Client: What surface of the target does this nanobody cover? The target is a HicB family antitoxin from a type II toxin-antitoxin system of Actinomycetes.

Target sequence: MVVGRPTYTALASRDGRWWLIRVPGLGHNPEDGIYTQARKRADIEPMARELIALCLEVAMDSFDVQVELPGRS

Starting nanobody: QVQLVESGGGLVQAGGSLRLSCAASRRIFRSWTIAWFRQAPGKEREFVAKITWLNGRTTYGDSVKGRFTISRDNAEYLVYLQMDSLKPEDTAVYYCAASDVYLRESDEGFFDYWGQGTQVTVSS

Backbone model:
């Protein structure tokens, strides 16, 4: 039996000088998700990865992260 | 917006113990990061301890590691700092601080919410 690597979505939006990062479906209340922030766009994936690893207590390299920037509304 | 109020400060003899409390004006949940900082007269504000609400993970400053314990209540309104084996150099104003996200960093500039502080004085 082969189990593939999980992939988690990190939703990033700019508000002021920070990128707010939300990973839905995780945490005590999965509908709320878990949150962190990054100063630069390049830091979004690393911060999301750290947040997910902390939440799930897994190795940083055991999963994939897909960063998504919600469209303008 | 959240308001933070520290309590439990006072005068204690060296070797003694004290427990500080930080009360939040509303329930703290999700990925909040809560920390204690302290500032002695004439010194820069120093990181003491933080707790990540998400999973209860804690981090301590080197000068308090092994002596202080940060914890939280089940109702999600209170954060505690248990201070054991107190030394005169622990004398400071202790501040509760918070951010509404997970923070990797412990630098004070990353925390948006601050209490007014509570004085702890450790006599020899």
């Amino acid at each position: 039996m082969v189990v593939g690597r999980p992939t988690y979505t990190a939703l990033a939006s700019r508000d002021g000088r920070w990128w707010l990062i939300r990973v839905p479906g995780l945490g005590h209340n999965p509908e709320d998700g878990i949150y962190t922030q990054a100063r630069k766009r390049a830091d979004i994936e690393p911060m999301a990865r750290e947040l997910i690893a902390l939440c799930l207590e897994v190795a940083m390299d055991s999963f994939d992260v897909q960063v998504e920037l919600p469209g303008r509304s | 917006q959240v308001q933070l109020v520290e309590s439990g400060g006072g005068l204690v003899q060296a070797g003694g113990s004290l427990r500080l409390s930080c009360a939040a004006s509303r329930r703290i949940f999700r990925s909040w990061t809560i920390a204690w900082f302290r500032q002695a007269p004439g010194k820069e504000r120093e990181f003491v301890a933080k707790i990540t609400w998400l999973n209860g993970r804690t981090t301590y400053g080197d000068s308090v590691k092994g002596r202080f314990t940060i914890s939280r209540d089940n109702a999600e309104y209170l954060v505690y700092l248990q201070m054991d084996s107190l030394k005169p150099e622990d004398t400071a104003v202790y501040y509760c601080a918070a951010s509404d996200v997970y923070l990797r960093e412990s630098d004070e500039g990353f925390f948006d919410y601050w209490g007014q502080g509570t004085q702890v004085t450790v006599s020899s």

Consultant: It covers a patch of strands and the neighboring helix. Numbering runs sequentially along each chain, not by an antibody scheme. CDR3 lies against the target's strand residues Y35, T36 and Q37 and reaches its helix at M47, E50, L51 and L54. CDR1 and CDR2 add contacts alongside. All structures and binding outcomes here are computed, not measured.

Client: Does R104S with E108A improve binding, or is it a liability?

Consultant: It's a predicted liability. The binder's R104 rests against target M47 and forms a salt bridge with E50, while the short, neutral serine hardly reaches either. Position 108 has no lasting contact before or after, so the lost arginine is the likelier cause, though the mutations are not separated.

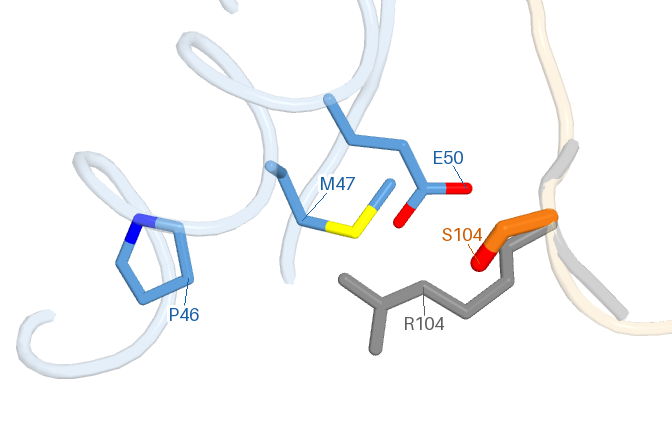
R104S near target P46, M47 and E50, with the old side chain gray, the new one orange and target residues blue. In every panel, a dashed line is a polar contact in that particular model; a bond that most other predictions lack is treated as absent in the text.

Client: Tighter or looser binding after L54Y and N55M in CDR2?

Consultant: Looser, by prediction. Tyrosine keeps the leucine's contacts with target I34 and C55 and adds G27. Methionine touches target L54 and E57, but cannot make asparagine's hydrogen bond to the backbone of that L54. The added packing may not repay the lost bond, although either mutation could be responsible.

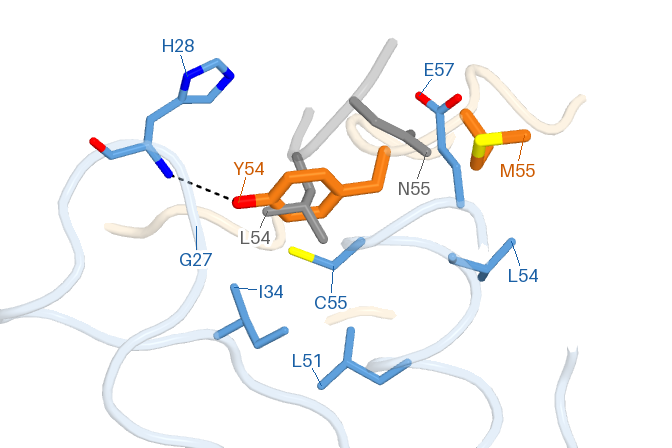
L54Y and N55M near target G27, I34, L54, C55 and E57.

Client: In short, what is the expected effect of V101L?

Consultant: It is expected to diminish binding greatly. This CDR3 valine sits against target Y35, T36 and Q37, and with leucine no reliable bound arrangement emerges. Both are hydrophobic, which suggests a problem of shape.

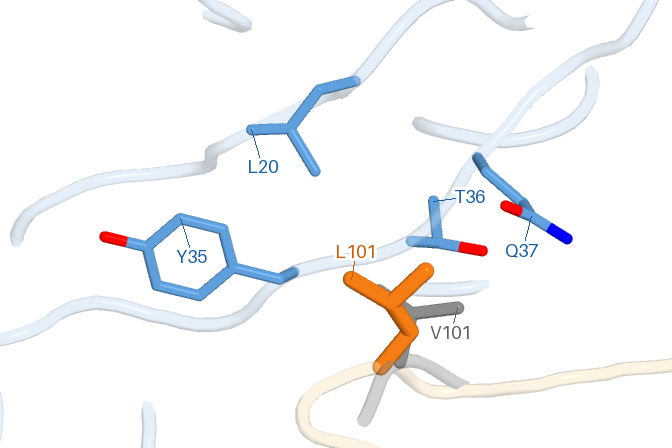
V101L near target L20, Y35, T36 and Q37.

Client: What's the binding outcome of Y102Q?

Consultant: A large predicted reduction. The backbone of binder Y102 hydrogen-bonds to target T36 and the Y35 backbone. Its side chain nestles among target T36, M47, E50, L51 and L54 and hydrogen-bonds to E50. The glutamine design cannot be placed with confidence, plausibly because an amide cannot fill that largely hydrophobic site as a ring does.

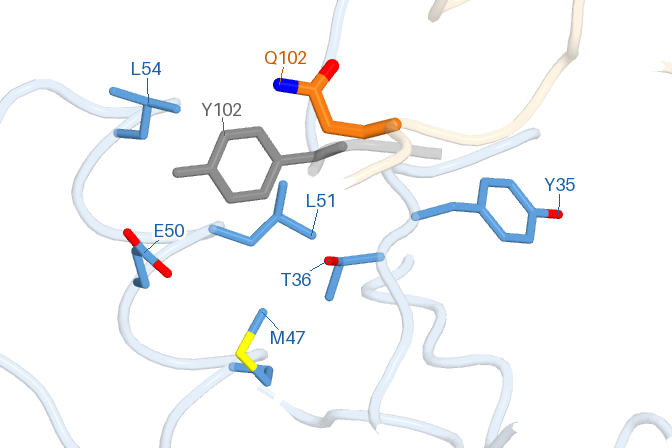
Y102Q among target Y35, T36, M47, E50, L51 and L54.

Client: Would V101R with G109E tighten or loosen the grip on the target?

Consultant: Tighten it, in the model, so this design becomes the incumbent. Arginine keeps valine's contacts with target Y35 and T36, reaches L20 and hydrogen-bonds to Q37. Its long stem and polar tip seem suited to this mixed surface. Position 109 makes no stable contact either way, but a contribution from G109E cannot be excluded.

The other loops shift too. Binder R30 gains a hydrogen bond to the target's C55 backbone, binder S31 trades its bond and packing with Y35 for contact with I34, and binder L54 leaves I34 for the target's L54.

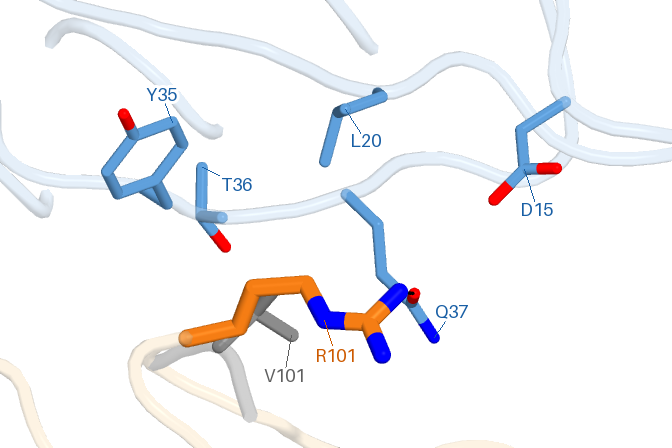
V101R near target D15, L20, Y35, T36 and Q37.

Client: Would you classify R101Q as affinity-enhancing, affinity-reducing or neutral?

Consultant: Strongly affinity-reducing, as computed, with no dependable pose. Glutamine can form hydrogen bonds, but it is shorter and uncharged, and may be unable to span target L20 and Q37 as arginine does.

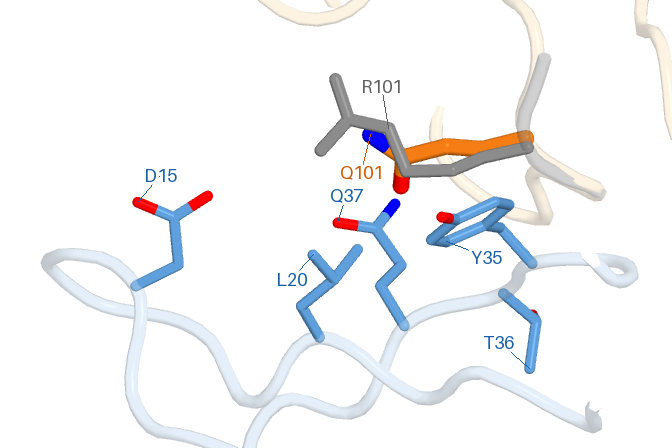
R101Q near target D15, L20, Y35, T36 and Q37.

Client: Does Y102R with F110W improve binding, or is it a liability?

Consultant: It's a severe predicted liability, and the binder's placement becomes uncertain. Arginine brings a charge to where tyrosine's ring meets the target's methionine and leucines. Tryptophan adds bulk where binder F110 touches target W18 and Q37. Losing tyrosine could suffice, given Y102Q, so the effect of F110W itself is unknown.

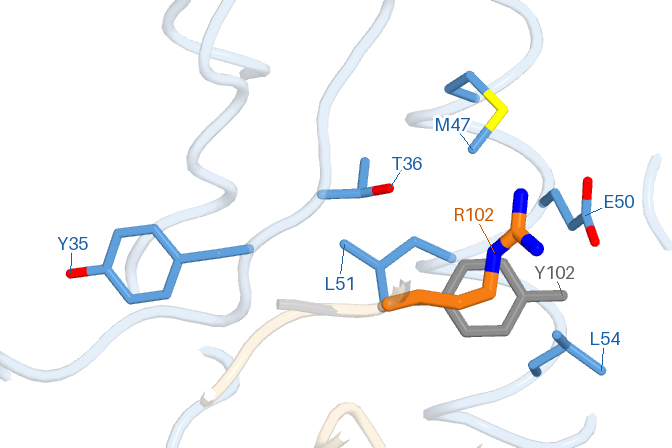
Y102R laid onto the earlier design's pose, near target M47, E50, L51 and L54.

Client: Tighter or looser after R101Y?

Consultant: Much looser in the prediction, which settles on no clear complex. A rigid ring probably cannot follow arginine's path along target L20, Y35 and T36 while also bonding to Q37.

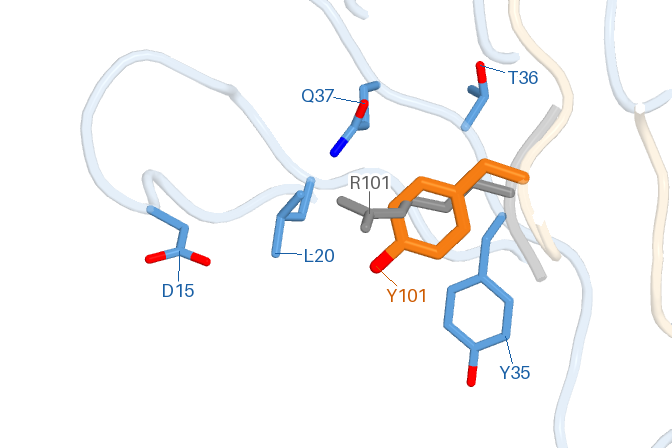
R101Y near target D15, L20, Y35, T36 and Q37.

Client: Briefly, for my report, what should D100N do to binding?

Consultant: It is expected to have essentially no effect. Aspartate and asparagine both only graze target Y35, so this CDR3 charge seems to matter little. Binder R57 gains a salt bridge with target E50 without evident benefit, and the incumbent keeps D100.

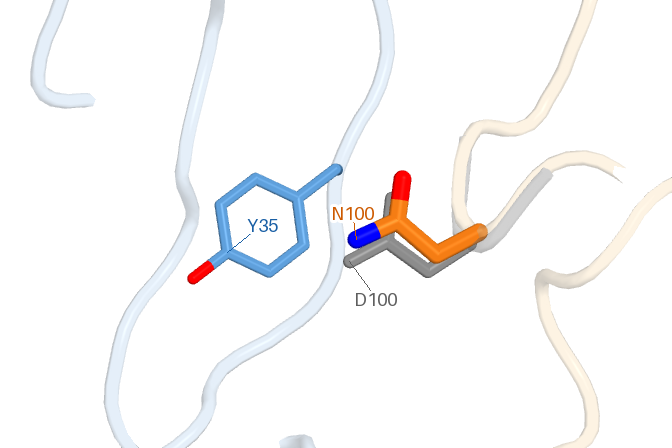
D100N beside target Y35.

Client: What's the outcome of Y102A with E105P?

Consultant: A steep reduction in predicted binding, with no trustworthy pose. Alanine removes the ring that lies against the target helix. Proline replaces a glutamate that, in the incumbent, leans on target W18 and hydrogen-bonds to Q37, and it also constrains the CDR3 backbone. Both mutations could contribute.

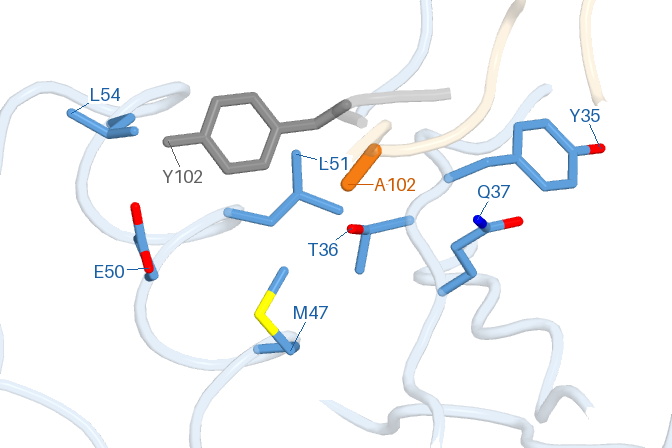
Y102A laid onto the earlier design's pose, near target T36, Q37, M47, E50 and L51.

Client: Would E105D tighten or loosen the grip?

Consultant: Loosen it, according to the model. Aspartate keeps the charge but is one carbon shorter, losing the contact with target W18 and the hydrogen bond to Q37, which it now only brushes. Reach therefore seems to matter. Binder R101 also loses contact with target T36, and new contacts from binder F29 to target G27 and I34 do not compensate.

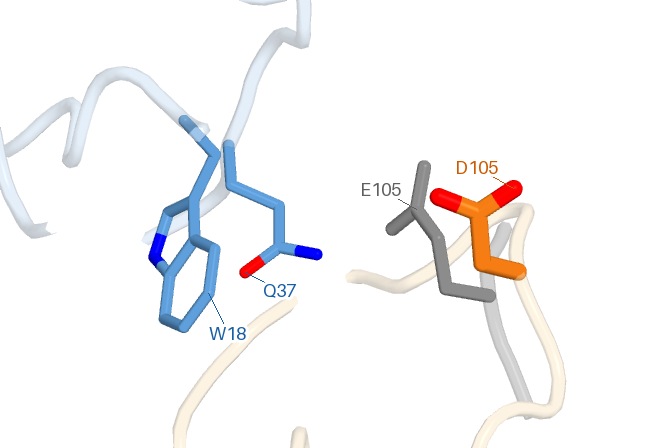
E105D beside target W18 and Q37.

Client: How would you classify R101W with E105L: enhancing, reducing or neutral?

Consultant: Sharply affinity-reducing, by prediction, and no convincing complex forms. Both original side chains hydrogen-bond to target Q37. Leucine's cannot, and tryptophan may fit poorly against the strand, but their shares of the loss cannot be told apart.

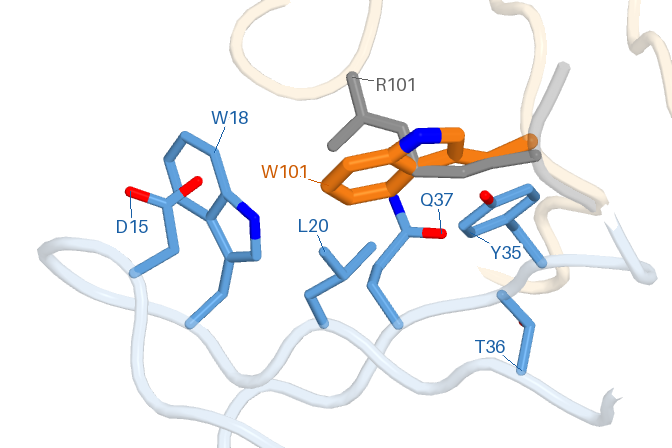
R101W near target W18, L20, Y35, T36 and Q37.

Client: Does Y102L improve binding, or is it a liability?

Consultant: It's a major liability, as modelled. Leucine retains the backbone hydrogen bonds to target Y35 and T36 and still touches E50, L51 and L54. It loses the packing against T36 and M47 and the hydrogen bond to E50. In CDR1, R30 also loses its bond to target C55, and S31 its contact with target I34. Backbone pairing and a hydrophobic side chain are apparently not enough.

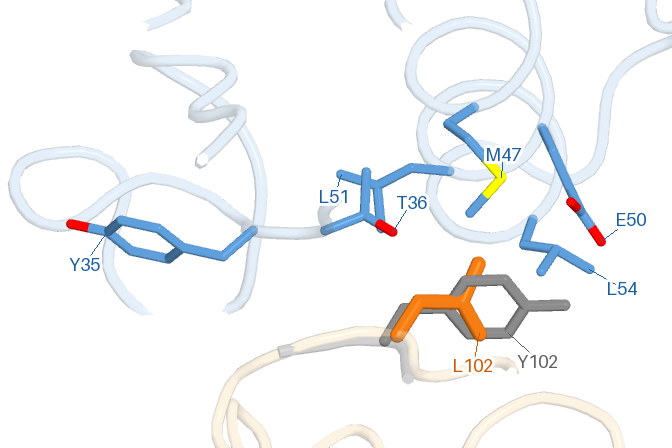
Y102L among target Y35, T36, M47, E50, L51 and L54.

Client: Tighter or looser after Y102T?

Consultant: Far looser is the expectation, with the pose unresolved. Threonine has a hydroxyl, but presumably holds it too near the backbone to reach target E50, and it offers little surface to the helix.

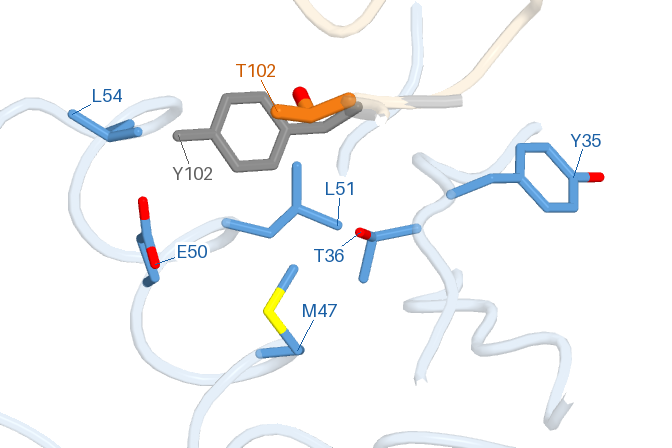
Y102T laid onto the earlier design's pose, near target M47, E50, L51 and L54.

Client: What is the expected effect of Y102V?

Consultant: It is expected to diminish binding severely, and no firm placement emerges. Valine is hydrophobic, but likely too short to bridge the target's strand and helix, and it has no hydroxyl for E50.

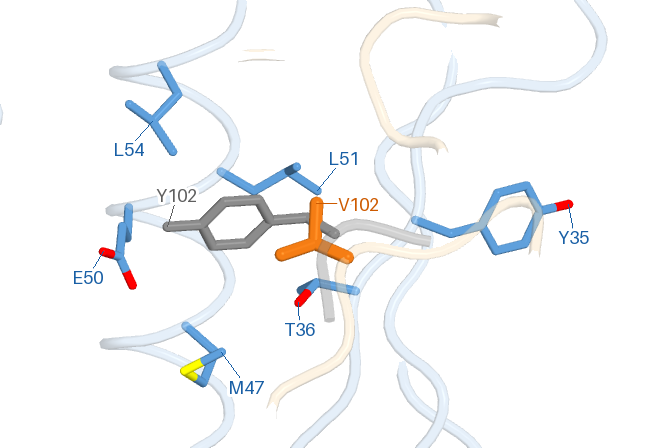
Y102V among target Y35, T36, M47, E50, L51 and L54.

Client: What's the binding outcome of F29S?

Consultant: A predicted improvement, making this the new incumbent. The CDR1 phenylalanine rests on target H28, which serine scarcely touches. However, binder R30 gains a hydrogen bond to the target's L26 backbone and contact with G27, while binder S31 recovers its bond to the Y35 backbone. Removing the bulky ring may let these neighbors settle more closely.

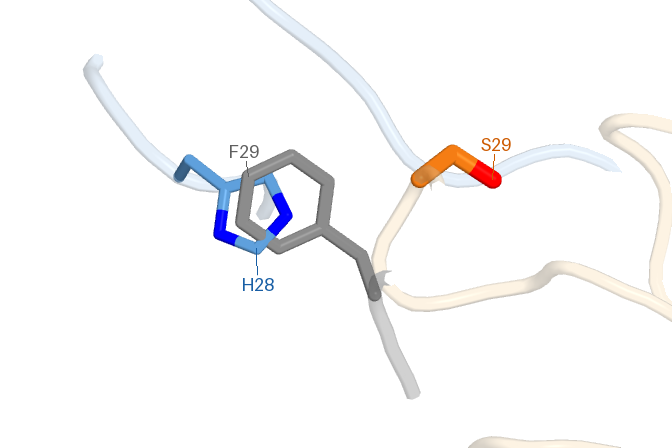
F29S beside target H28.

Client: Which design comes out best overall?

Consultant: The one carrying F29S, V101R and G109E. Its predicted binding is far better than the starting nanobody's, and its interface is modelled with confidence.

Final sequence: QVQLVESGGGLVQAGGSLRLSCAASRRISRSWTIAWFRQAPGKEREFVAKITWLNGRTTYGDSVKGRFTISRDNAEYLVYLQMDSLKPEDTAVYYCAASDRYLRESDEEFFDYWGQGTQVTVSS

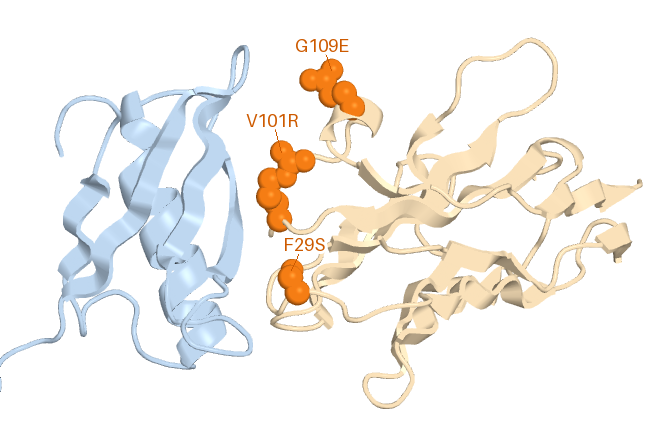
The final complex, with the target pale blue, the binder pale orange and side chains that differ from the start as orange spheres.

Client: What does this target want from a binder?

Consultant: The predictions favor a CDR3 that spans strand and helix. At binder position 102 they favor tyrosine, with its backbone paired to the strand, its ring against the helix and its hydroxyl at target E50. At 101 they favor arginine, seen with G109E, reaching target L20 and Q37. Valine is tolerated there while leucine is not, so size alone is no guide. They also favor glutamate at 105, long enough for target W18 and Q37, and probably arginine at 104 to pair with E50. Binder L103 and F110 add hydrophobic packing around target Q37.

In CDR1, they favor a small serine at 29, with R30 and S31 bonding to the target's backbone. In CDR2, L54 and N55 suit the helix better than the bulkier tyrosine and methionine pair. Above all, the predictions argue against replacing binder Y102 or putting leucine, glutamine or an aromatic ring at 101, and less strongly against shortening E105.